# Reading the interface of a VirB8 minibinder

The target is a putative type IV secretion system protein VirB8 from Trichonephila, possibly a single domain of it: MNHTEDEFSAMHKLSFSKKEDEYTSTARYLVSKYIEIYESIKIVEPKYQENFIRNNSIHKIYQGFQEKTNNEAVSSKRKIANINVITLSIDRSTKDLVTFAGNATVVFATEQNKEVKNKAVEISFTLSNIKATLAGIIPFKFIVNGYKYR

The starting design is an 88-residue minibinder: SEKEIKKQIKFIEKLLKYVKKFGSELALDYLLILALQAVKGAKKKENLDKLEKIAEKVIKYAKKKGIKKAEKKAKYILKIAREKKKSN

In silico complex, binder last:
């Protein structure tokens, strides 16, 4: 049985502040969660992991996830020790006030076989605003369309 | 600041309405992370009272839906809120 604090995400500190609106704060959370799920091995329930990535990615990105997972099928457990979003931008100049394009650079640490490794990803996504009539427009629909290791 | 925590609590309340209406486990996870941050930072009784009420609502929801991890997290938040109210 896991200790209660072990049940909370390994994600870096999340904050909701005046300098960062609801869209940016939500994007930071979603990007962090996506990477945590994408990069974990034998931590997240396999069916949930696969469904989450499939539902929140374009087909090409999901295919890349499947290939990675197949190549890691015999790998030991890998968890995410921390995640830090270094840059995050959301393009609000689009012609459509409902869907915004976003990009982030994220550094994170993995722990596998007691070894800590640092990695970096550039992630591109769209964030769709659910109509204002739905509980104050939050949360958003989130689709990843780019995922590059650095 | 207590003003920023008050704004965060309002956002948490919006997320809870969304969770109840649509059953989003992702929104519930995000809500619990924000609530934990808020309860650790809150000092005023008004904000602690609201966080206690939110935690109680999440416990009830999580029990109804059988989401044991969310129930456990909400109970932990509730514990912190109650302990901080006693210290004030």
């Amino acid at each position: 049985m896991n200790h209660t604090e072990d049940e909370f995400s390994a994600m870096h500190k999340l904050s909701f502040s005046k300098k960062e609106d609801e869209y940016t704060s939500t994007a930071r959370y979603l990007v962090s969660k996506y990477i945590e799920i994408y990069e974990s091995i034998k931590i997240v329930e396999p069916k949930y992991q696969e469904n989450f990535i499939r539902n929140n990615s374009i087909h090409k990105i999901y295919q890349g996830f499947q290939e990675k997972t197949n190549n890691e099928a015999v790998s030991s457990k890998r968890k995410i020790a921390n995640i830090n979003v270094i840059t995050l931008s959301i393009d609000r100049s689009t012609k459509d006030l409902v869907t915004f394009a976003g990009n982030a650079t994220v550094v994170f640490a993995t722990e596998q076989n007691k070894e800590v490794k640092n990695k970096a990803v550039e992630i591109s996504f769209t964030l769709s605003n659910i109509k204002a009539t739905l509980a104050g427009i939050i949360p958003f629909k989130f689709i990843v369309n780019g995922y590059k290791y650095r | 600041s207590e003003k920023e925590i008050k704004k965060q609590i309002k956002f948490i309340e919006k997320l809870l309405k969304y969770v109840k209406k649509f059953g989003s486990e992702l929104a519930l996870d995000y809500l619990l992370i924000l609530a934990l941050q808020a309860v650790k930072g809150a000092k005023k009784k008004e904000n602690l009272d609201k966080l206690e009420k939110i935690a109680e609502k999440v416990i009830k929801y999580a029990k109804k839906k059988g989401i044991k991890k969310a129930e456990k997290k909400a109970k932990y938040i509730l514990k912190i809120a109650r302990e901080k109210k006693k210290s004030n």

Binder helix 1 starts out against target Phe16, Lys18 and Glu22. Helix 2 runs past target Phe8, Tyr29, Lys33 and Phe52, while helix 4 meets the target's N-terminal helix around Glu5 and Glu7.

Nothing here is measured: the structures are predictions, and every effect on binding is a computational judgment of the modelled interface. Each variant is built on and compared with the parent, the best design up to that point.

## 1. Lys7 to Arg

This helix 1 mutation is predicted to be neutral and is not kept. Lys7 has no consistent target contact, and Arg only grazes target Glu20 and Glu22 in a shifted pose. The charges are complementary, but no salt bridge forms.

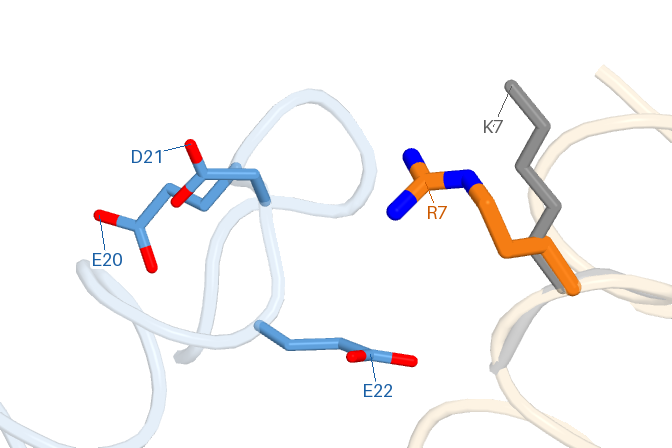
Lys7 to Arg near target Glu20 and Glu22, with the old binder overlaid on the new pose (old side chain gray, new one orange, target residues blue). In every panel, a dashed line is a polar contact in that particular model; a bond that most other predictions lack is treated as absent in the text.

## 2. Glu4 to Lys

Reversing this helix 1 charge leaves the ranking about level, so the parent stands. Glu4 rests against target Lys18, whereas Lys just brushes Lys18 and Lys19. The pose moves and binder Tyr30 reaches target Phe140, which may offset bringing like charges together.

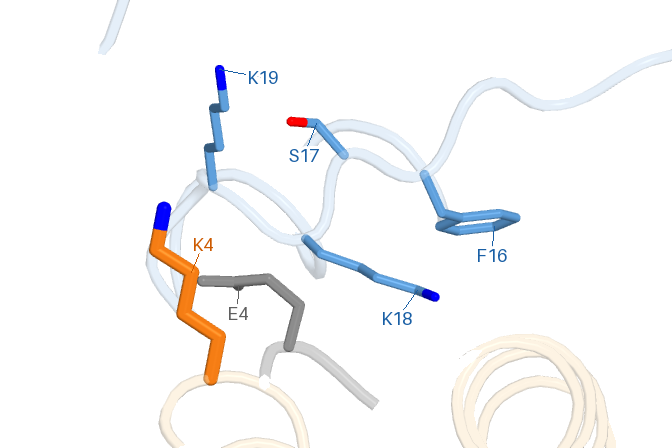
Glu4 to Lys beside target Lys18 and Lys19.

## 3. Leu36 to Ile

The predicted effect of this helix 2 mutation is neutral, and Leu stays. Leu36 packs against target Phe8, while Ile has no lasting contact. Binder contacts with target Glu5, Glu7 and Lys18 also drop out, so this parent apparently tolerates some loosening.

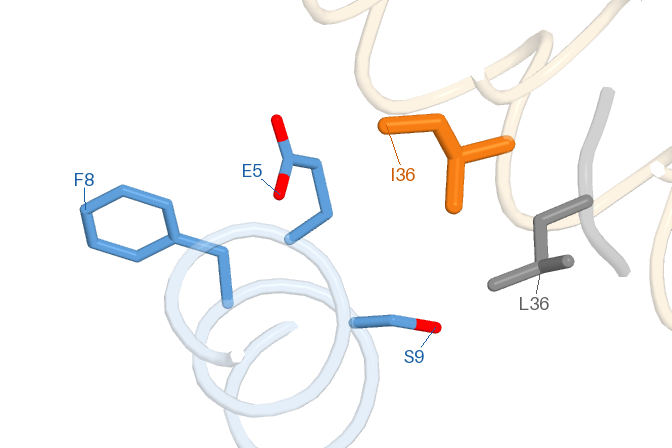
Leu36 to Ile near target Glu5 and Phe8.

## 4. Tyr30 to Phe

Removing this helix 2 hydroxyl is predicted to be beneficial, and the variant becomes the parent. Tyr30 lies against target Thr26 and Tyr29; Phe keeps both and adds Phe16 and Ser25. Binder Leu34 also settles onto target Phe16, and binder Asp29 onto target Tyr29. A purely nonpolar ring probably fits better because it has no hydroxyl to accommodate.

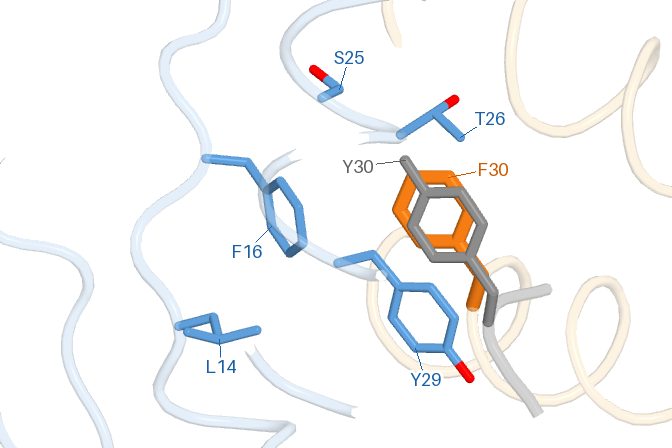
Tyr30 to Phe among target Phe16, Ser25, Thr26 and Tyr29.

## 5. Lys72 to Arg and Ser87 to Lys

With both helix 4 mutations the design ranks higher, and both carry forward. Lys72 packs against target Glu7 and forms a salt bridge with it, and Arg retains the bridge. Position 87 stays clear of the target either way. Arginine pairs well with carboxylates, but the contacts show no obvious gain, and neither mutation can be credited alone.

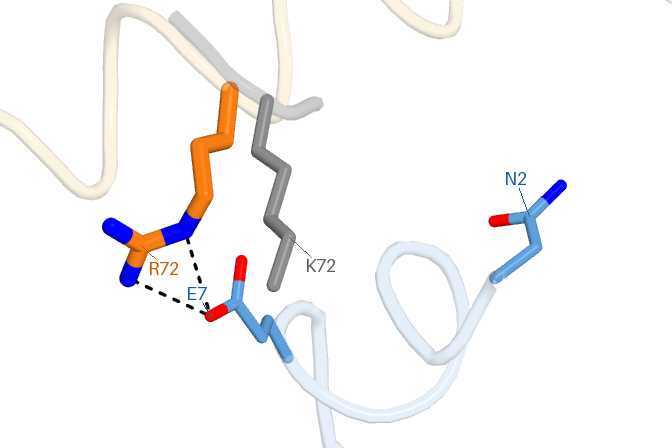
Lys72 to Arg with target Asn2 and Glu7.

## 6. Phe30 to Leu and Arg72 to Lys

The predicted effect is strongly negative, and the pair is dropped. No reliable pose emerges to compare with the parent, where Phe30 sits among target Phe16, Ser25, Thr26 and Tyr29 and Arg72 pairs with target Glu7. Earlier parents tolerate Lys72, so losing the ring is the likelier cause, though it is not tested alone.

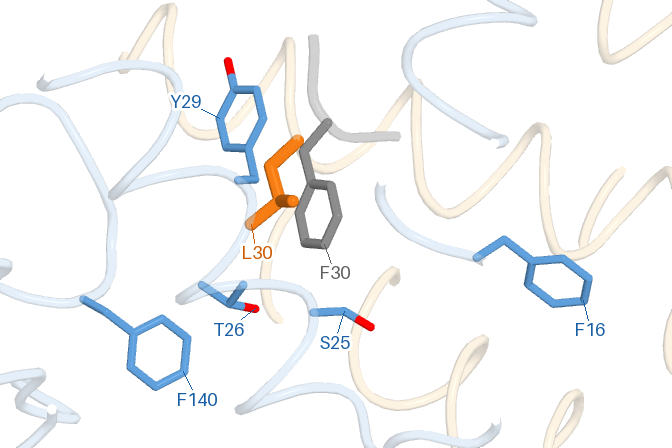
Phe30 to Leu with target Phe16, Ser25, Thr26 and Tyr29.

## 7. Phe11 to Lys

This helix 1 variant ranks far lower and is discarded. Phe11 lies against target Glu22 and Ile138, while the Lys version cannot be placed with confidence. A possible charge pair with Glu22 seems a poor substitute for a broad nonpolar face.

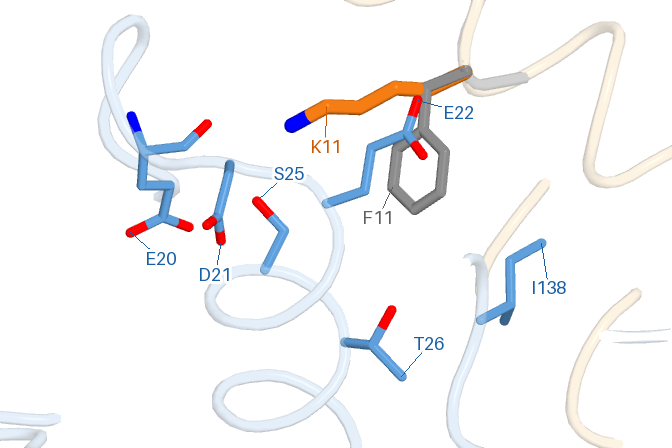
Phe11 to Lys near target Glu22 and Ile138, with the variant overlaid on the earlier design's pose.

## 8. Phe22 to Leu and Leu36 to Phe

Together these are predicted to be strongly deleterious, so neither is kept. Position 22, in helix 1, has no stable target contact before or after. Leu36 touches target Phe8 and His12, but Phe keeps only Phe8. Binder Leu34 loses target Phe16, although contacts appear elsewhere with target Lys33 and Phe8. The larger ring may crowd helix 2, or Leu22 may disturb the binder's own packing.

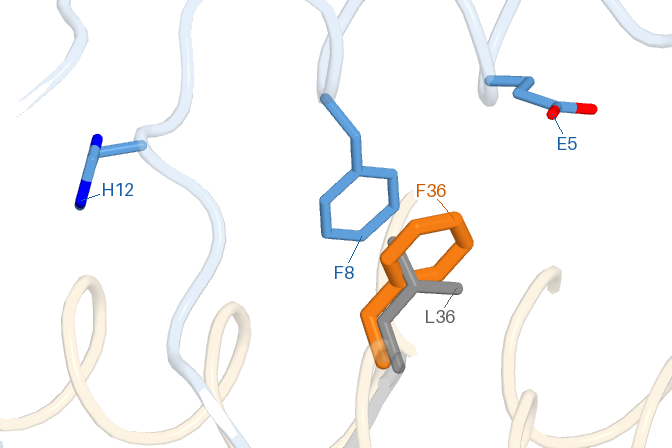
Leu36 to Phe with target Phe8 and His12.

## 9. Phe11 to Leu

Leu ranks lower, and Phe11 remains. Where Phe meets target Glu22 and Ile138, Leu meets Ile130 in a shifted pose. Helix 1 picks up target Thr133 and Leu134, but gives up its Lys18 contact and the salt bridge from binder Lys14 to target Glu22. Hydrophobicity alone appears insufficient to hold the helix in place.

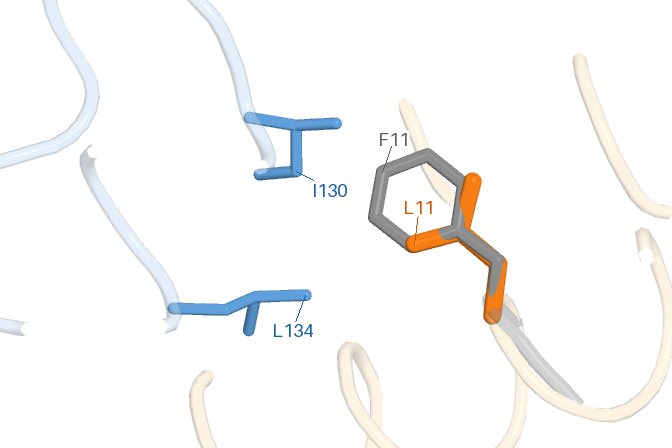
Phe11 to Leu near target Ile130 and Leu134, with the old binder overlaid on the new pose.

## 10. Glu4 to Asp

Shortening this side chain has a positive predicted effect, giving a new parent. Asp rests against target Lys18 just as Glu does, so the contacts do not explain the gain. An acid suits a neighboring lysine, but the neutral result for Lys4 argues against a simple charge rule.

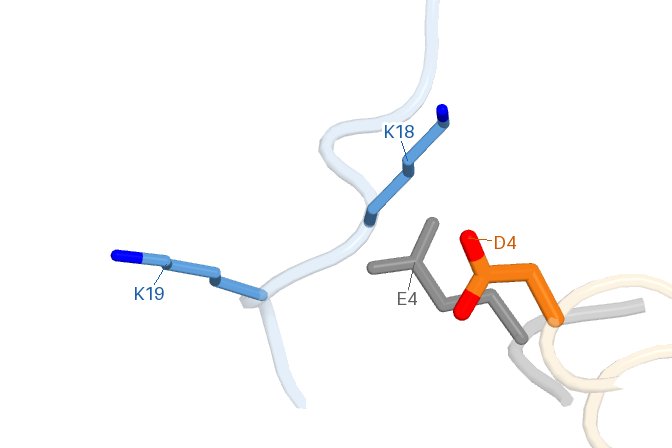
Glu4 to Asp beside target Lys18 and Lys19.

## 11. Leu26 to Lys

This helix 2 mutation is predicted to be highly deleterious and is left behind. Leu26 packs against target Tyr29 and Phe52 and makes a backbone hydrogen bond to Tyr29. With Lys, the pose is uncertain. A charge is plausibly unwelcome among these rings, especially near target Lys33.

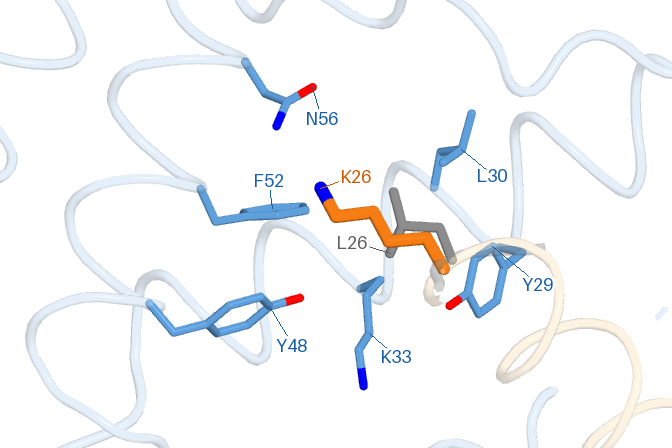
Leu26 to Lys near target Tyr29, Lys33 and Phe52, with the variant overlaid on the earlier design's pose.

## 12. Glu25 to Gln and Leu34 to Phe

This helix 2 pair ranks far below the parent and is not adopted. In the parent, Glu25 only skims target Tyr48 and Leu34 leans on target Phe16. The variant has no dependable pose. Extra bulk against Phe16 could be responsible, but so could the lost charge.

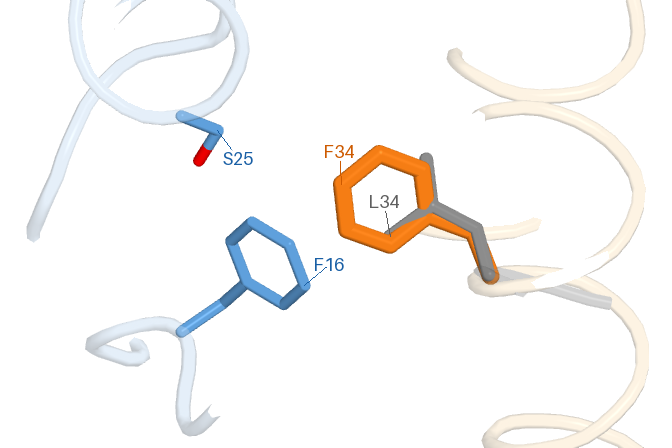
Leu34 to Phe near target Phe16 and Ser25, with the variant overlaid on the earlier design's pose.

## 13. Leu34 to Gln

The predicted effect is sharply negative, so Leu34 stays. Gln still reaches target Phe16, but presumably its polar amide covers that ring less favorably than a hydrocarbon does. Binder Tyr18 also loses target Phe140.

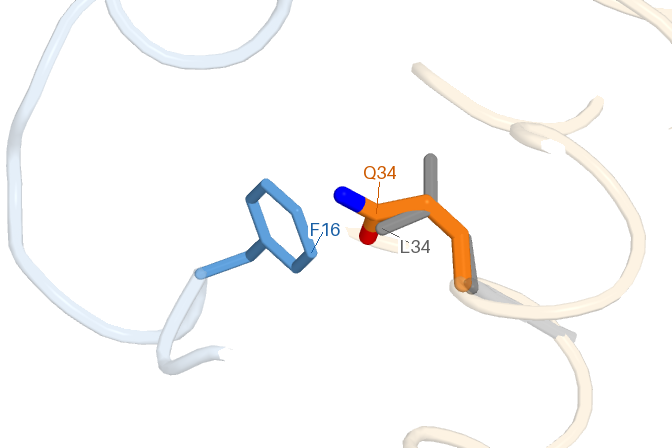
Leu34 to Gln against target Phe16.

## 14. Phe30 to Tyr

Restoring the hydroxyl ranks much lower, and Phe30 is retained. Tyr keeps target Thr26 and Tyr29 and hydrogen bonds to the Ser25 backbone, but no longer packs against Phe16 or Ser25. Binder Lys14, Leu34 and Leu36 lose their packing with target Glu22, Phe16 and His12, respectively. As variant 4 suggests, the hydroxyl seems to cost more in fit than a hydrogen bond repays.

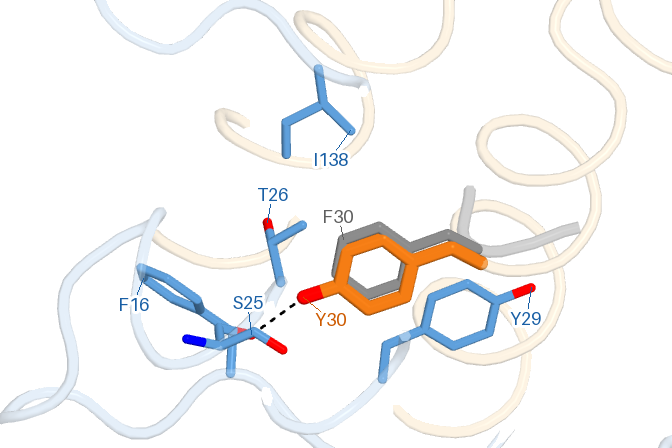
Phe30 to Tyr among target Phe16, Ser25, Thr26 and Tyr29.

## 15. Ile33 to Val

Trimming this helix 2 side chain is predicted to be very deleterious, and the parent is unchanged. Ile33 spans target Met11 and Tyr29, whereas Val reaches only Met11. Binder Leu26 gains target Leu30 but loses its backbone hydrogen bond to Tyr29, and binder Lys14 stops packing against target Glu22. Ile's extra carbon likely helps seat the helix on Tyr29.

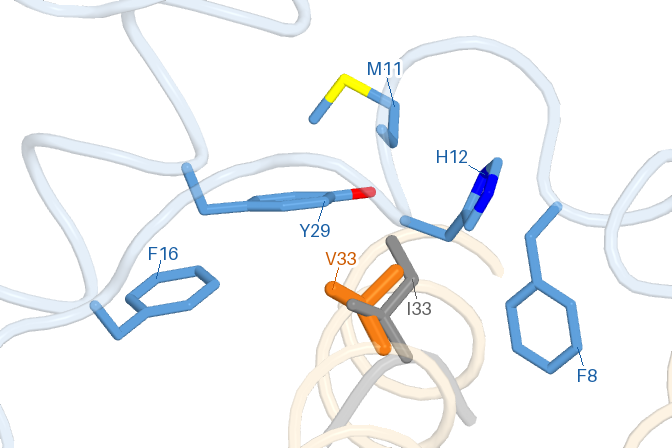
Ile33 to Val with target Met11 and Tyr29.

## 16. Leu26 to Tyr

This variant ranks far lower and is set aside. Tyr preserves Leu's backbone hydrogen bond and its contact with target Phe52, but trades packing against target Tyr29 for Tyr48. Binder Tyr18 also leaves target Phe140. Taken with Lys26, this suggests the spot suits a compact, nonpolar side chain.

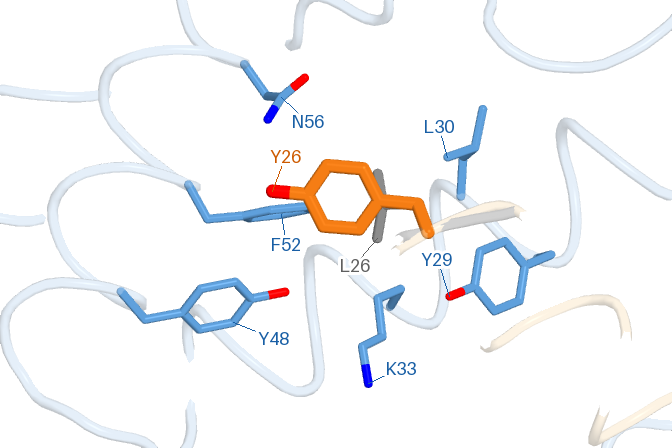
Leu26 to Tyr among target Tyr29, Tyr48 and Phe52.

## 17. Phe11 to Ile

The predicted effect is strongly negative, and Ile is not kept. Phe11 in this parent lies against target Glu22 and Ile137, while Ile only grazes Ala135 and Ile138. The pose shifts, adding contacts with target Phe8, Leu30 and Phe142 but breaking the Glu22 salt bridge and the Lys18 contact. With Lys and Leu also ranking lower, the ring's size and flatness probably matter.

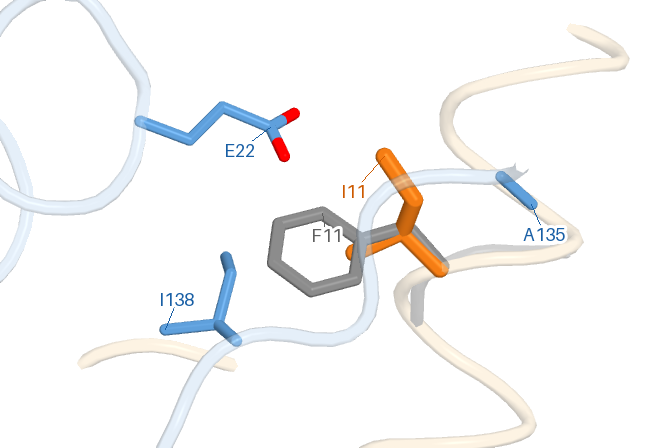
Phe11 to Ile near target Glu22, Ala135 and Ile138, with the old binder overlaid on the new pose.

## The resulting design

The best design is variant 10, which carries Glu4 to Asp, Tyr30 to Phe, Lys72 to Arg and Ser87 to Lys. It ranks far higher than the start, and its interface is predicted with confidence.

Its sequence is: SEKDIKKQIKFIEKLLKYVKKFGSELALDFLLILALQAVKGAKKKENLDKLEKIAEKVIKYAKKKGIKKAERKAKYILKIAREKKKKN

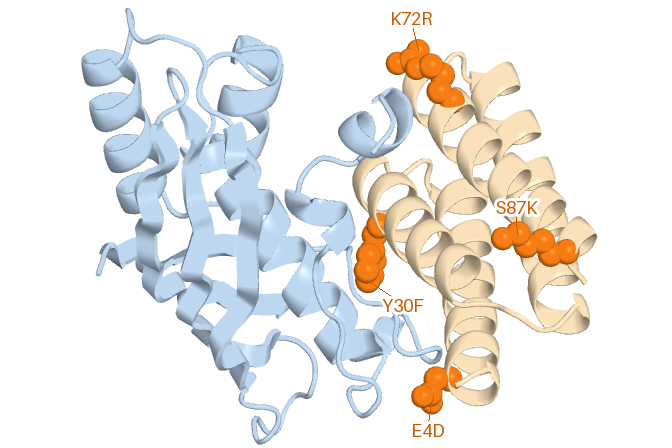
The final complex, with the target pale blue, the binder pale orange and side chains that differ from the start as orange spheres.

## What this target wants

The predictions favor a closely fitted nonpolar face on binder helix 2, centered on target Tyr29 and Phe16. That means Leu26 against target Tyr29 and Phe52, Phe30 against Phe16 and Tyr29, Ile33 between Met11 and Tyr29, and Leu34 over Phe16. On helix 1, they favor Phe11 against target Glu22 and Ile137, with binder Tyr18 reaching target Pro139 and Phe140.

Charged residues line the edges. Binder Lys14, Asp29, Lys40 and Arg72 form modelled salt bridges with target Glu22, Lys33, Glu5 and Glu7, respectively, though none is tested alone. Asp is preferred to Glu at binder position 4, and positions 7 and 36 tolerate a conservative swap in the starting design.

The changes to avoid, by these predictions, are a charge or amide on the nonpolar face, Tyr at 26 or 30, a shorter side chain at 33, and Lys, Leu or Ile in place of the ring at 11.